# Minibinder swaps against Direct IAP-binding protein with low pI

The site posed a problem of mixed chemistry: a long helical surface, rich in alanine and other nonpolar residues, but interrupted by serines and charged side chains. It belonged to Direct IAP-binding protein with low pI from Osteoglossocephalai, and the binder was a 65-residue design that met it with two helices. All structures and binding outcomes here came from computation, not measurement.

Target sequence: MLLTADQLTHDSLIKRAASLVTDSSTSFLSQATLALIDATTDYSKVNDRRDECARFESTWVSAAKLCETAAEAAYVSGAEHASITMRTNMQVAQAQVDEARKLSAEAERKLAESKVMEVERMSQYVTSLENKDEEEVPEAYLRED

Starting binder, the first lead: MTKKELARAIIKLYEEMIKNFKEDGKIIIDYYKEFAPEKEPIFRKTLNKTVADIKEAIEILKKVL

Folding the sequences together gives this model.
């Protein structure tokens, strides 16, 4: 099937545009992935960041969807290699996010274990104080989630 | 669909993508400004380049029109 010189030139311009957007969108997704990893790690260390972690998960999903759109546009435009490369990069980004989620879950489990041990130590401390005049209850006991 | 019709449709898509990348980028910038200010300029550079590259892609597509 033969194309006119104008059609070949127009196809080349469309493919160049699609490749440019695909490469740029991949770079953005990589940085959005790092931001989600940072927020997830911060959540593991400080419970007060839970709402930010959820917000960055939503933002990451949005960025991934934009990259899927770019990959589809590249495919429709005939830039199939760029589309495949984008989808491969998206799989890598997803794996990095999944690893960060695993680390966060492990940290939450260890935190829960530490709280149980702290409650036990506080109970023993309170018991030892029962042989004296009453004293202040430690503030940490009152702030348990 | 002609190549011109395809280019018009893709330009419209890229204009919407610029809007969405800017919205997502602001959320990340605001986070880094508060919690990791040394990373904010690095991310901002990527966002600005992404927007600029999509604008360049739109100009390339206009040559099809």
């Amino acid at each position: 099937m033969l194309l006119t010189a104008d059609q070949l030139t127009h196809d080349s311009l469309i493919k160049r545009a699609a490749s440019l957007v695909t490469d740029s969108s991949t770079s953005f997704l990589s940085q959005a992935t790092l931001a989600l990893i940072d927020a997830t790690t911060d959540y593991s260390k400080v419970n007060d960041r839970r709402d930010e972690c959820a917000r960055f998960e939503s933002t990451w999903v949005s960025a991934a969807k934009l990259c899927e759109t770019a990959a589809e546009a590249a495919y429709v435009s005939g830039a199939e290699h760029a589309s495949i490369t984008m989808r491969t990069n998206m799989q890598v980004a997803q794996a990095q996010v999944d690893e960060a989620r695993k680390l966060s879950a492990e940290a939450e489990r260890k935190l829960a274990e530490s709280k149980v041990m702290e409650v036990e130590r506080m109970s023993q401390y309170v018991t030892s104080l029962e042989n004296k005049d009453e004293e202040e209850v430690p503030e940490a006991y009152l702030r348990e989630d | 669909m002609t190549k011109k019709e395809l280019a018009r449709a893709i330009i419209k898509l890229y204009e919407e993508m610029i809007k969405n990348f800017k919205e997502d980028g602001k959320i990340i910038i605001d986070y880094y400004k508060e919690f990791a200010p040394e990373k904010e300029p690095i991310f901002r550079k990527t966002l600005n380049k992404t927007v600029a590259d999509i604008k360049e892609a739109i100009e390339i597509l206009k040559k099809v029109l």

Each mutant was made from the current lead and compared with it. Swaps always refer to binder residues.

1. With M17->L/A57->I in place, predicted binding was far weaker than for the current lead. Binder M17 had grazed target V21, S25, L66 and A70, while binder A57 lay against target A17. The mutant could not be placed reliably on the target. Isoleucine may have crowded a spot suited to alanine, but the swaps were not tested separately.

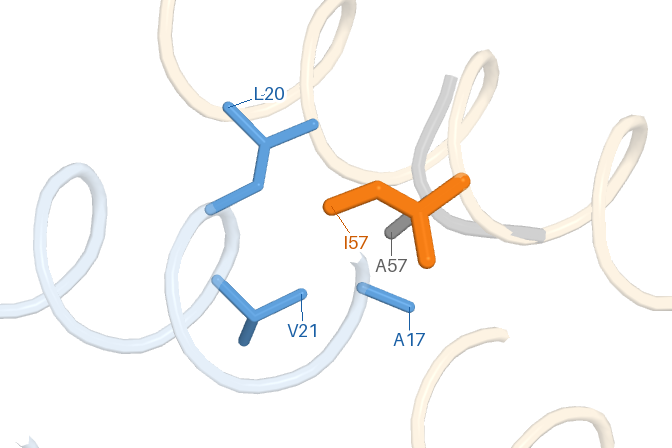
A57->I, overlaid on the earlier design's pose near target A17, L20 and V21, with the old side chain gray, the new one orange and target residues blue. Only one of the repeated predictions is pictured each time, with dashes for its possible hydrogen bonds; the description keeps to bonds found in a majority of the models.

2. Engineering in N20->T/Y31->R gave the target a tighter predicted partner. Threonine settled against target L66, which asparagine had only brushed. Arginine kept tyrosine's contact with target F56, gave up target A39 and a hydrogen bond to D42, and formed a salt bridge with target E52. Either swap could have supplied the gain, and both entered the current lead.

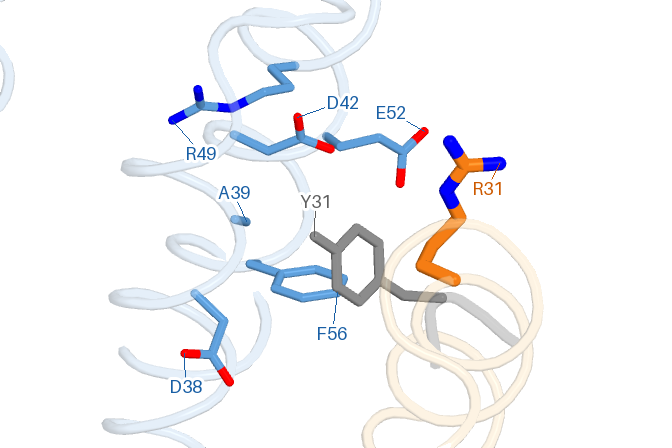
Y31->R with target D38, A39, D42, R49, E52 and F56.

3. In the computational screen, Y32->F/T46->Q was predicted to weaken binding greatly. Without its hydroxyl, binder residue 32 still touched target A35 but lost hydrogen bonds to that residue's backbone and to target D38. Glutamine kept threonine's contacts with target S27 and Q31 and added F28. The lost bonds were a plausible cause, though the longer glutamine may also have contributed.

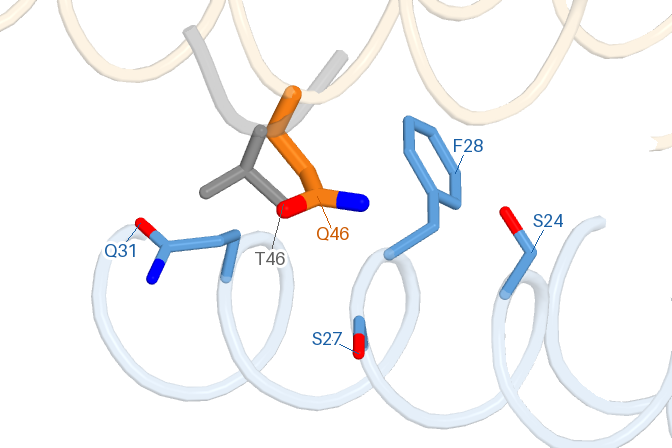
T46->Q with target S24, S27, F28 and Q31.

4. With Y14->M/R31->K, modelled binding fell far below that of the current lead. Binder Y14 had rested on target V21, and binder R31 had touched target F56 and paired with E52. No dependable pose emerged, so there were no new contacts to explain the loss or assign it to either swap.

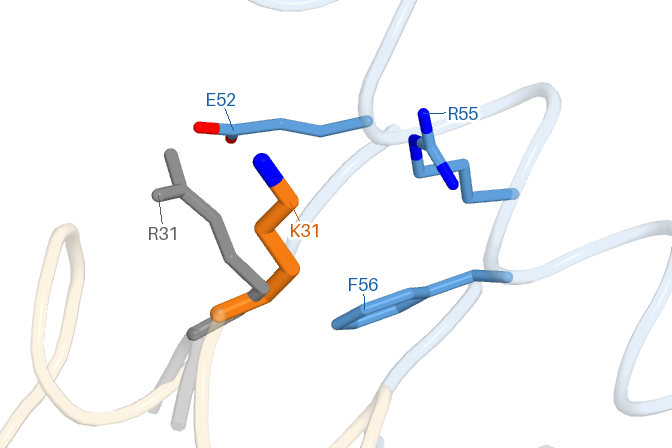
R31->K with target E52, R55 and F56.

5. K39->F made the binder a looser predicted partner. Lysine had formed a salt bridge with target D38, whereas phenylalanine found no lasting contact, and binder Y32 lost its hydrogen bonds too. A neutral ring was probably a poor substitute for a positive charge beside this carboxylate.

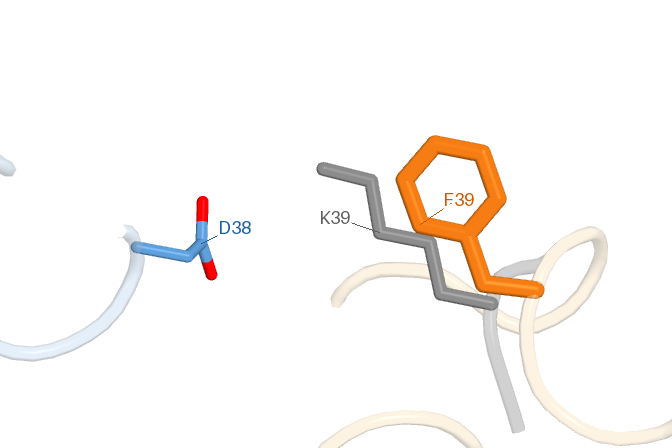
K39->F with target D38.

6. The screen predicted that D24->L would strengthen binding. Aspartate had touched target T59 and hydrogen-bonded to S62. Leucine kept the T59 contact and reached the target's aromatic F28, F56 and W60. Filling this patch with a nonpolar side chain, rather than partly burying a charge, apparently outweighed the lost hydrogen bond. The mutant became the current lead.

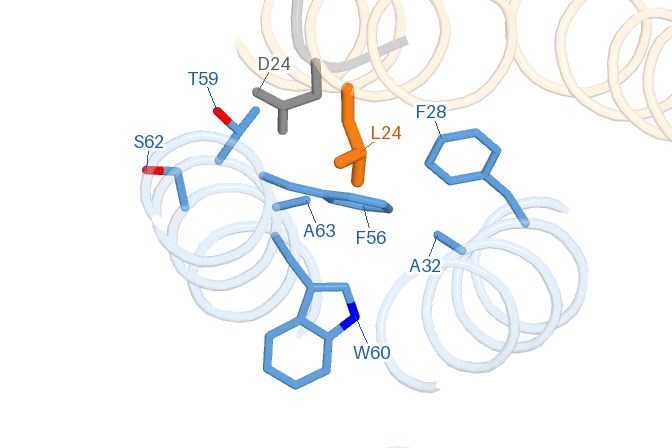
D24->L with target F28, A32, F56, T59, W60, S62 and A63.

7. With R31->V in place, predicted binding was far stronger. In the current lead, arginine had shifted to touch target A39, form a salt bridge with D42 and hydrogen-bond to Y43. Valine instead nestled against target Y43 and F56. A compact hydrophobic group likely suited these rings better than a long, flexible charged one, whose salt bridge had to compete with water. The swap was carried forward.

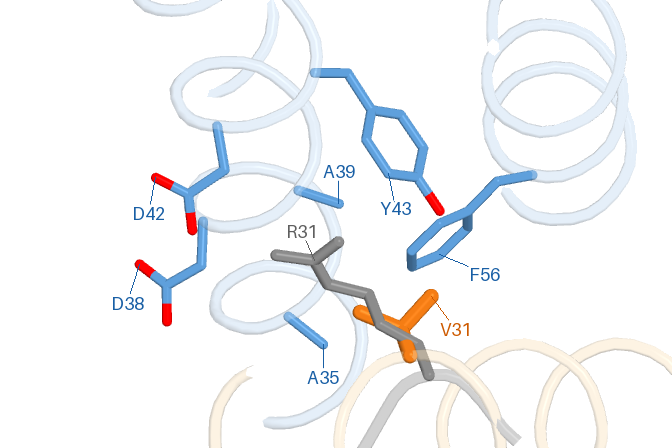
R31->V with target A35, D38, A39, D42, Y43 and F56.

8. Given D53->F, the target was expected to find an essentially unchanged partner. Both side chains lay against target L20 and S24, but only aspartate hydrogen-bonded to S24. Added nonpolar surface may have just offset that lost bond. The current lead kept D53.

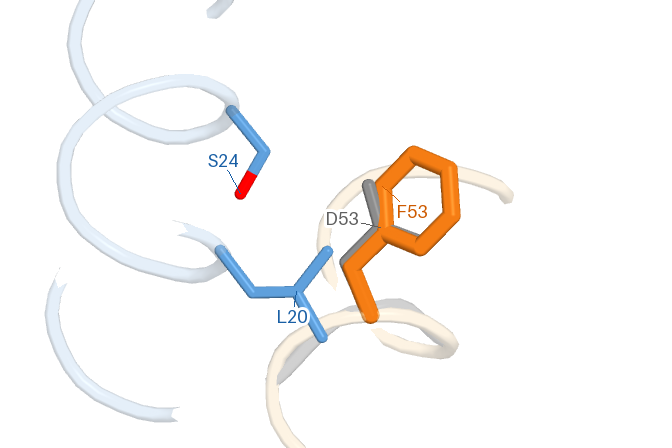
D53->F with target L20 and S24.

9. In the screen, I10->D/F21->V was predicted to weaken binding. Binder I10 had sat against target A73, which aspartate only skimmed. Binder F21 had spanned target S25, F28, A63 and C67, and valine retained only F28. Both swaps removed nonpolar contact, so this mutant alone could not separate their effects.

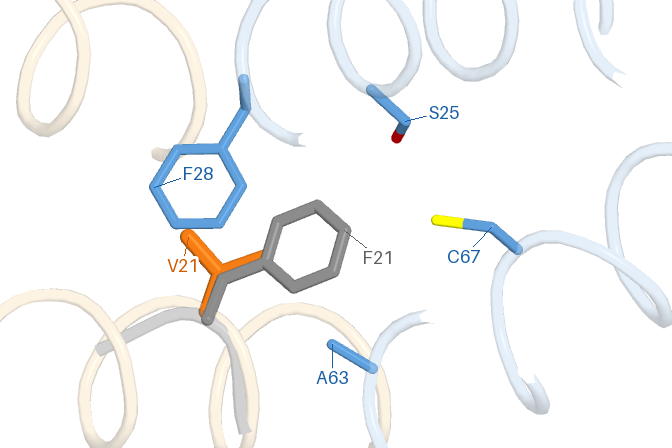
F21->V with target S25, F28, A63 and C67.

10. With Y14->F, computed binding stayed about level with the current lead. The ring remained on target V21 and also met target A17. The tyrosine hydroxyl therefore seemed dispensable, but the swap offered no clear gain and was not kept.

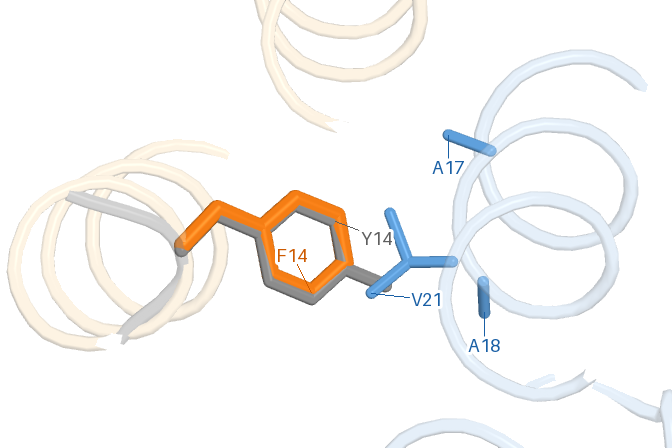
Y14->F with target A17, A18 and V21.

11. Introducing L47->A left the target with a much the same predicted partner. Alanine still touched target F28, as leucine had, and binder T50 gained a hydrogen bond to the backbone of target S24. Leucine's extra bulk apparently added little here, though it stayed in the current lead.

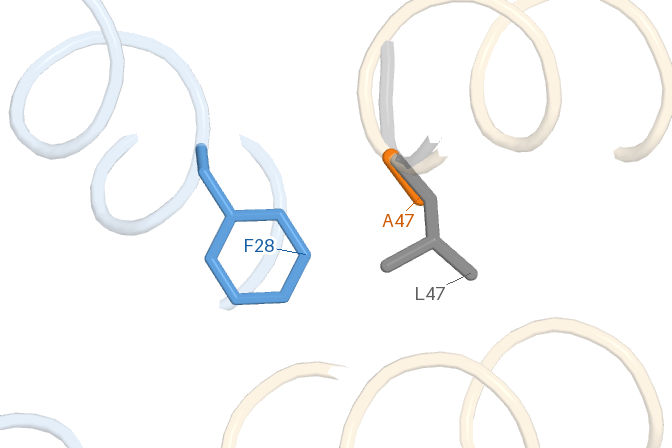
L47->A with target F28.

12. The screen predicted little change in binding for F35->V/K63->I. Valine largely withdrew from target Y43, where phenylalanine had rested. Isoleucine kept lysine's contact with target L13 and removed a positive charge near target R16. A small loss and a small gain may have cancelled, or neither mattered much. Neither swap was kept.

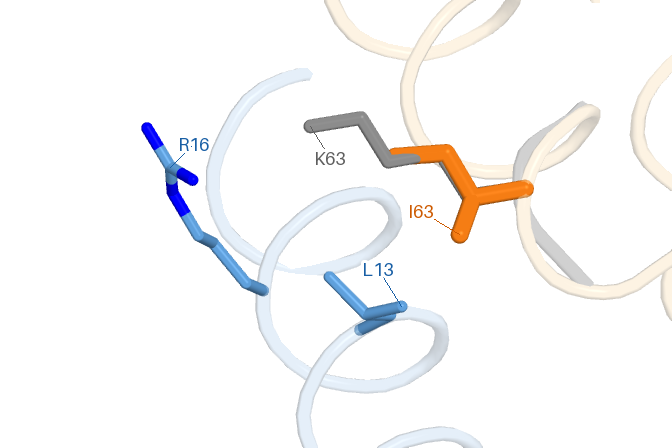
K63->I with target L13 and R16.

13. With K3->N in place, predicted binding roughly matched the current lead's. Asparagine replaced the salt bridge to target D11 with a hydrogen bond, stayed against target I14 and also touched H10. A neutral polar group seemed sufficient at this end of the interface, and the current lead was left as it was.

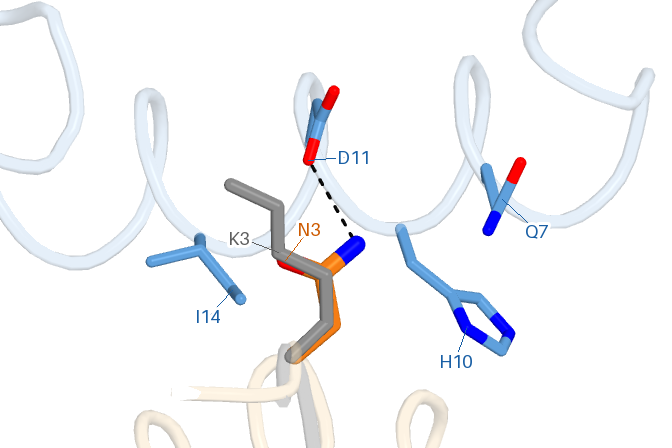
K3->N with target Q7, H10, D11 and I14.

14. E34->L was expected to give the target a looser partner. Glutamate had formed a salt bridge with R49, in a target loop, while leucine made only glancing contact with target V46. The swap probably sacrificed a useful charge pair without finding a hydrophobic surface in return.

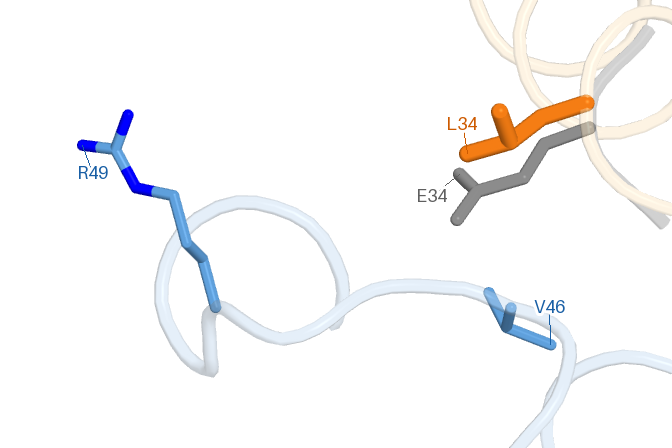
E34->L with target V46 and R49.

15. In the screen, K39->R was predicted to leave binding about unchanged. Arginine preserved lysine's salt bridge with target D38. Together with the phenylalanine result in mutant 5, this suggested that positive charge mattered more than which residue supplied it. The current lead retained lysine.

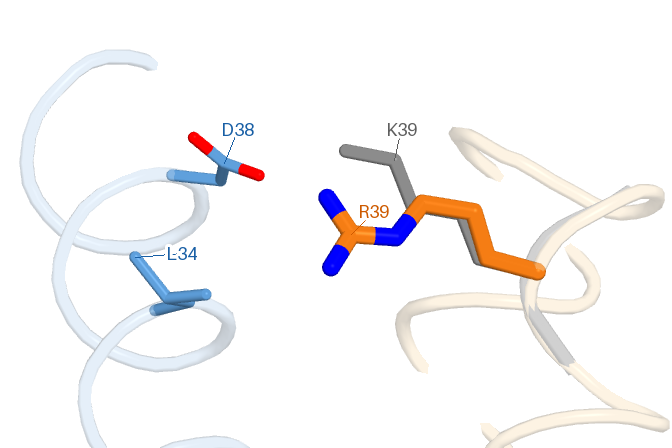
K39->R with target L34 and D38.

16. With F21->H, modelled binding was weaker than for the current lead. Histidine stayed against target F28 and made a hydrogen bond to S25, but lost phenylalanine's contacts with target A63 and C67. The smaller, more polar ring probably filled this mostly nonpolar space less well.

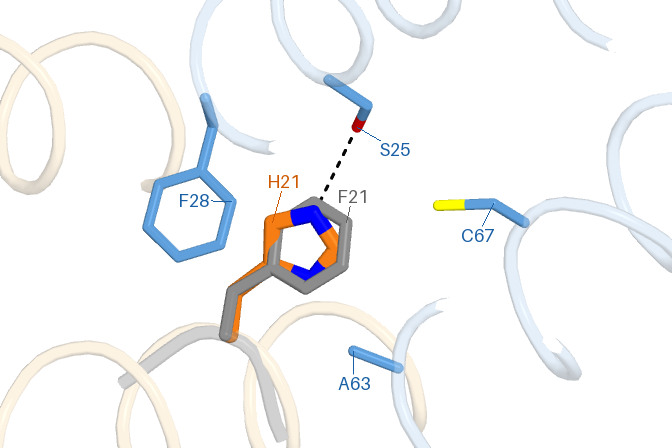
F21->H with target S25, F28, A63 and C67.

17. F21->V on its own made the binder a far looser predicted partner. Valine again reached target F28 but not S25, A63 or C67, and binder contacts with target I14 and V21 also slipped. This supported a need for the large ring. The contacts did not explain why the loss was milder alongside I10->D in mutant 9.

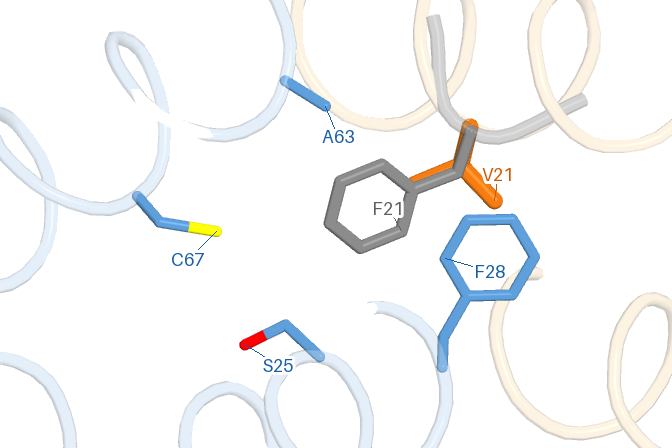
F21->V with target S25, F28, A63 and C67.

The best design overall was mutant 7. It carried N20->T/D24->L/Y31->V relative to the start, had a confidently modelled interface and was predicted to bind far more strongly than the starting binder.

Final sequence: MTKKELARAIIKLYEEMIKTFKELGKIIIDVYKEFAPEKEPIFRKTLNKTVADIKEAIEILKKVL

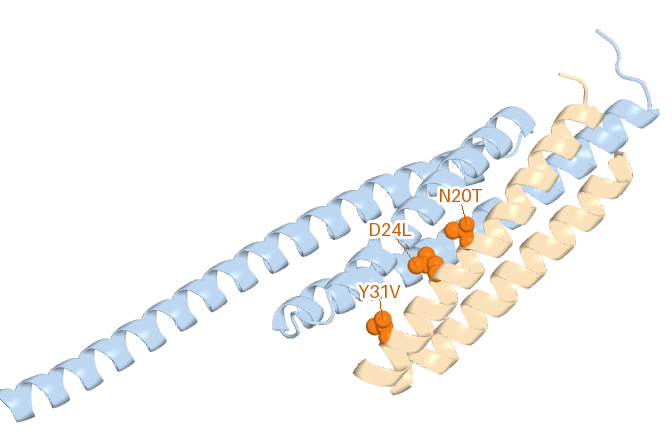
The whole final complex, with the target pale blue, the binder pale orange and side chains that differ from the start as orange spheres.

The predictions favored hydrophobic side chains, matched in size, along the binder's first helix: phenylalanine at 21 between target F28, A63 and C67, leucine at 24 against target F28, F56 and W60, and valine at 31 against target Y43 and F56. Beside this core they favored charge pairs, with glutamate at binder 34 for target R49 and lysine or arginine at binder 39 for target D38. Binder T20, against target L66, was supported only as part of a double swap.

Binder positions 3, 14, 47 and 53 tolerated the single swaps that left predicted binding level, as did 35 and 63 together. The predictions argued against a smaller or more polar residue at 21, aspartate at 24, arginine in place of valine at 31, and nonpolar replacements at 34 or 39. They also disfavored M17->L/A57->I, Y32->F/T46->Q and Y14->M/R31->K, although the responsible swap in each pair remained unknown.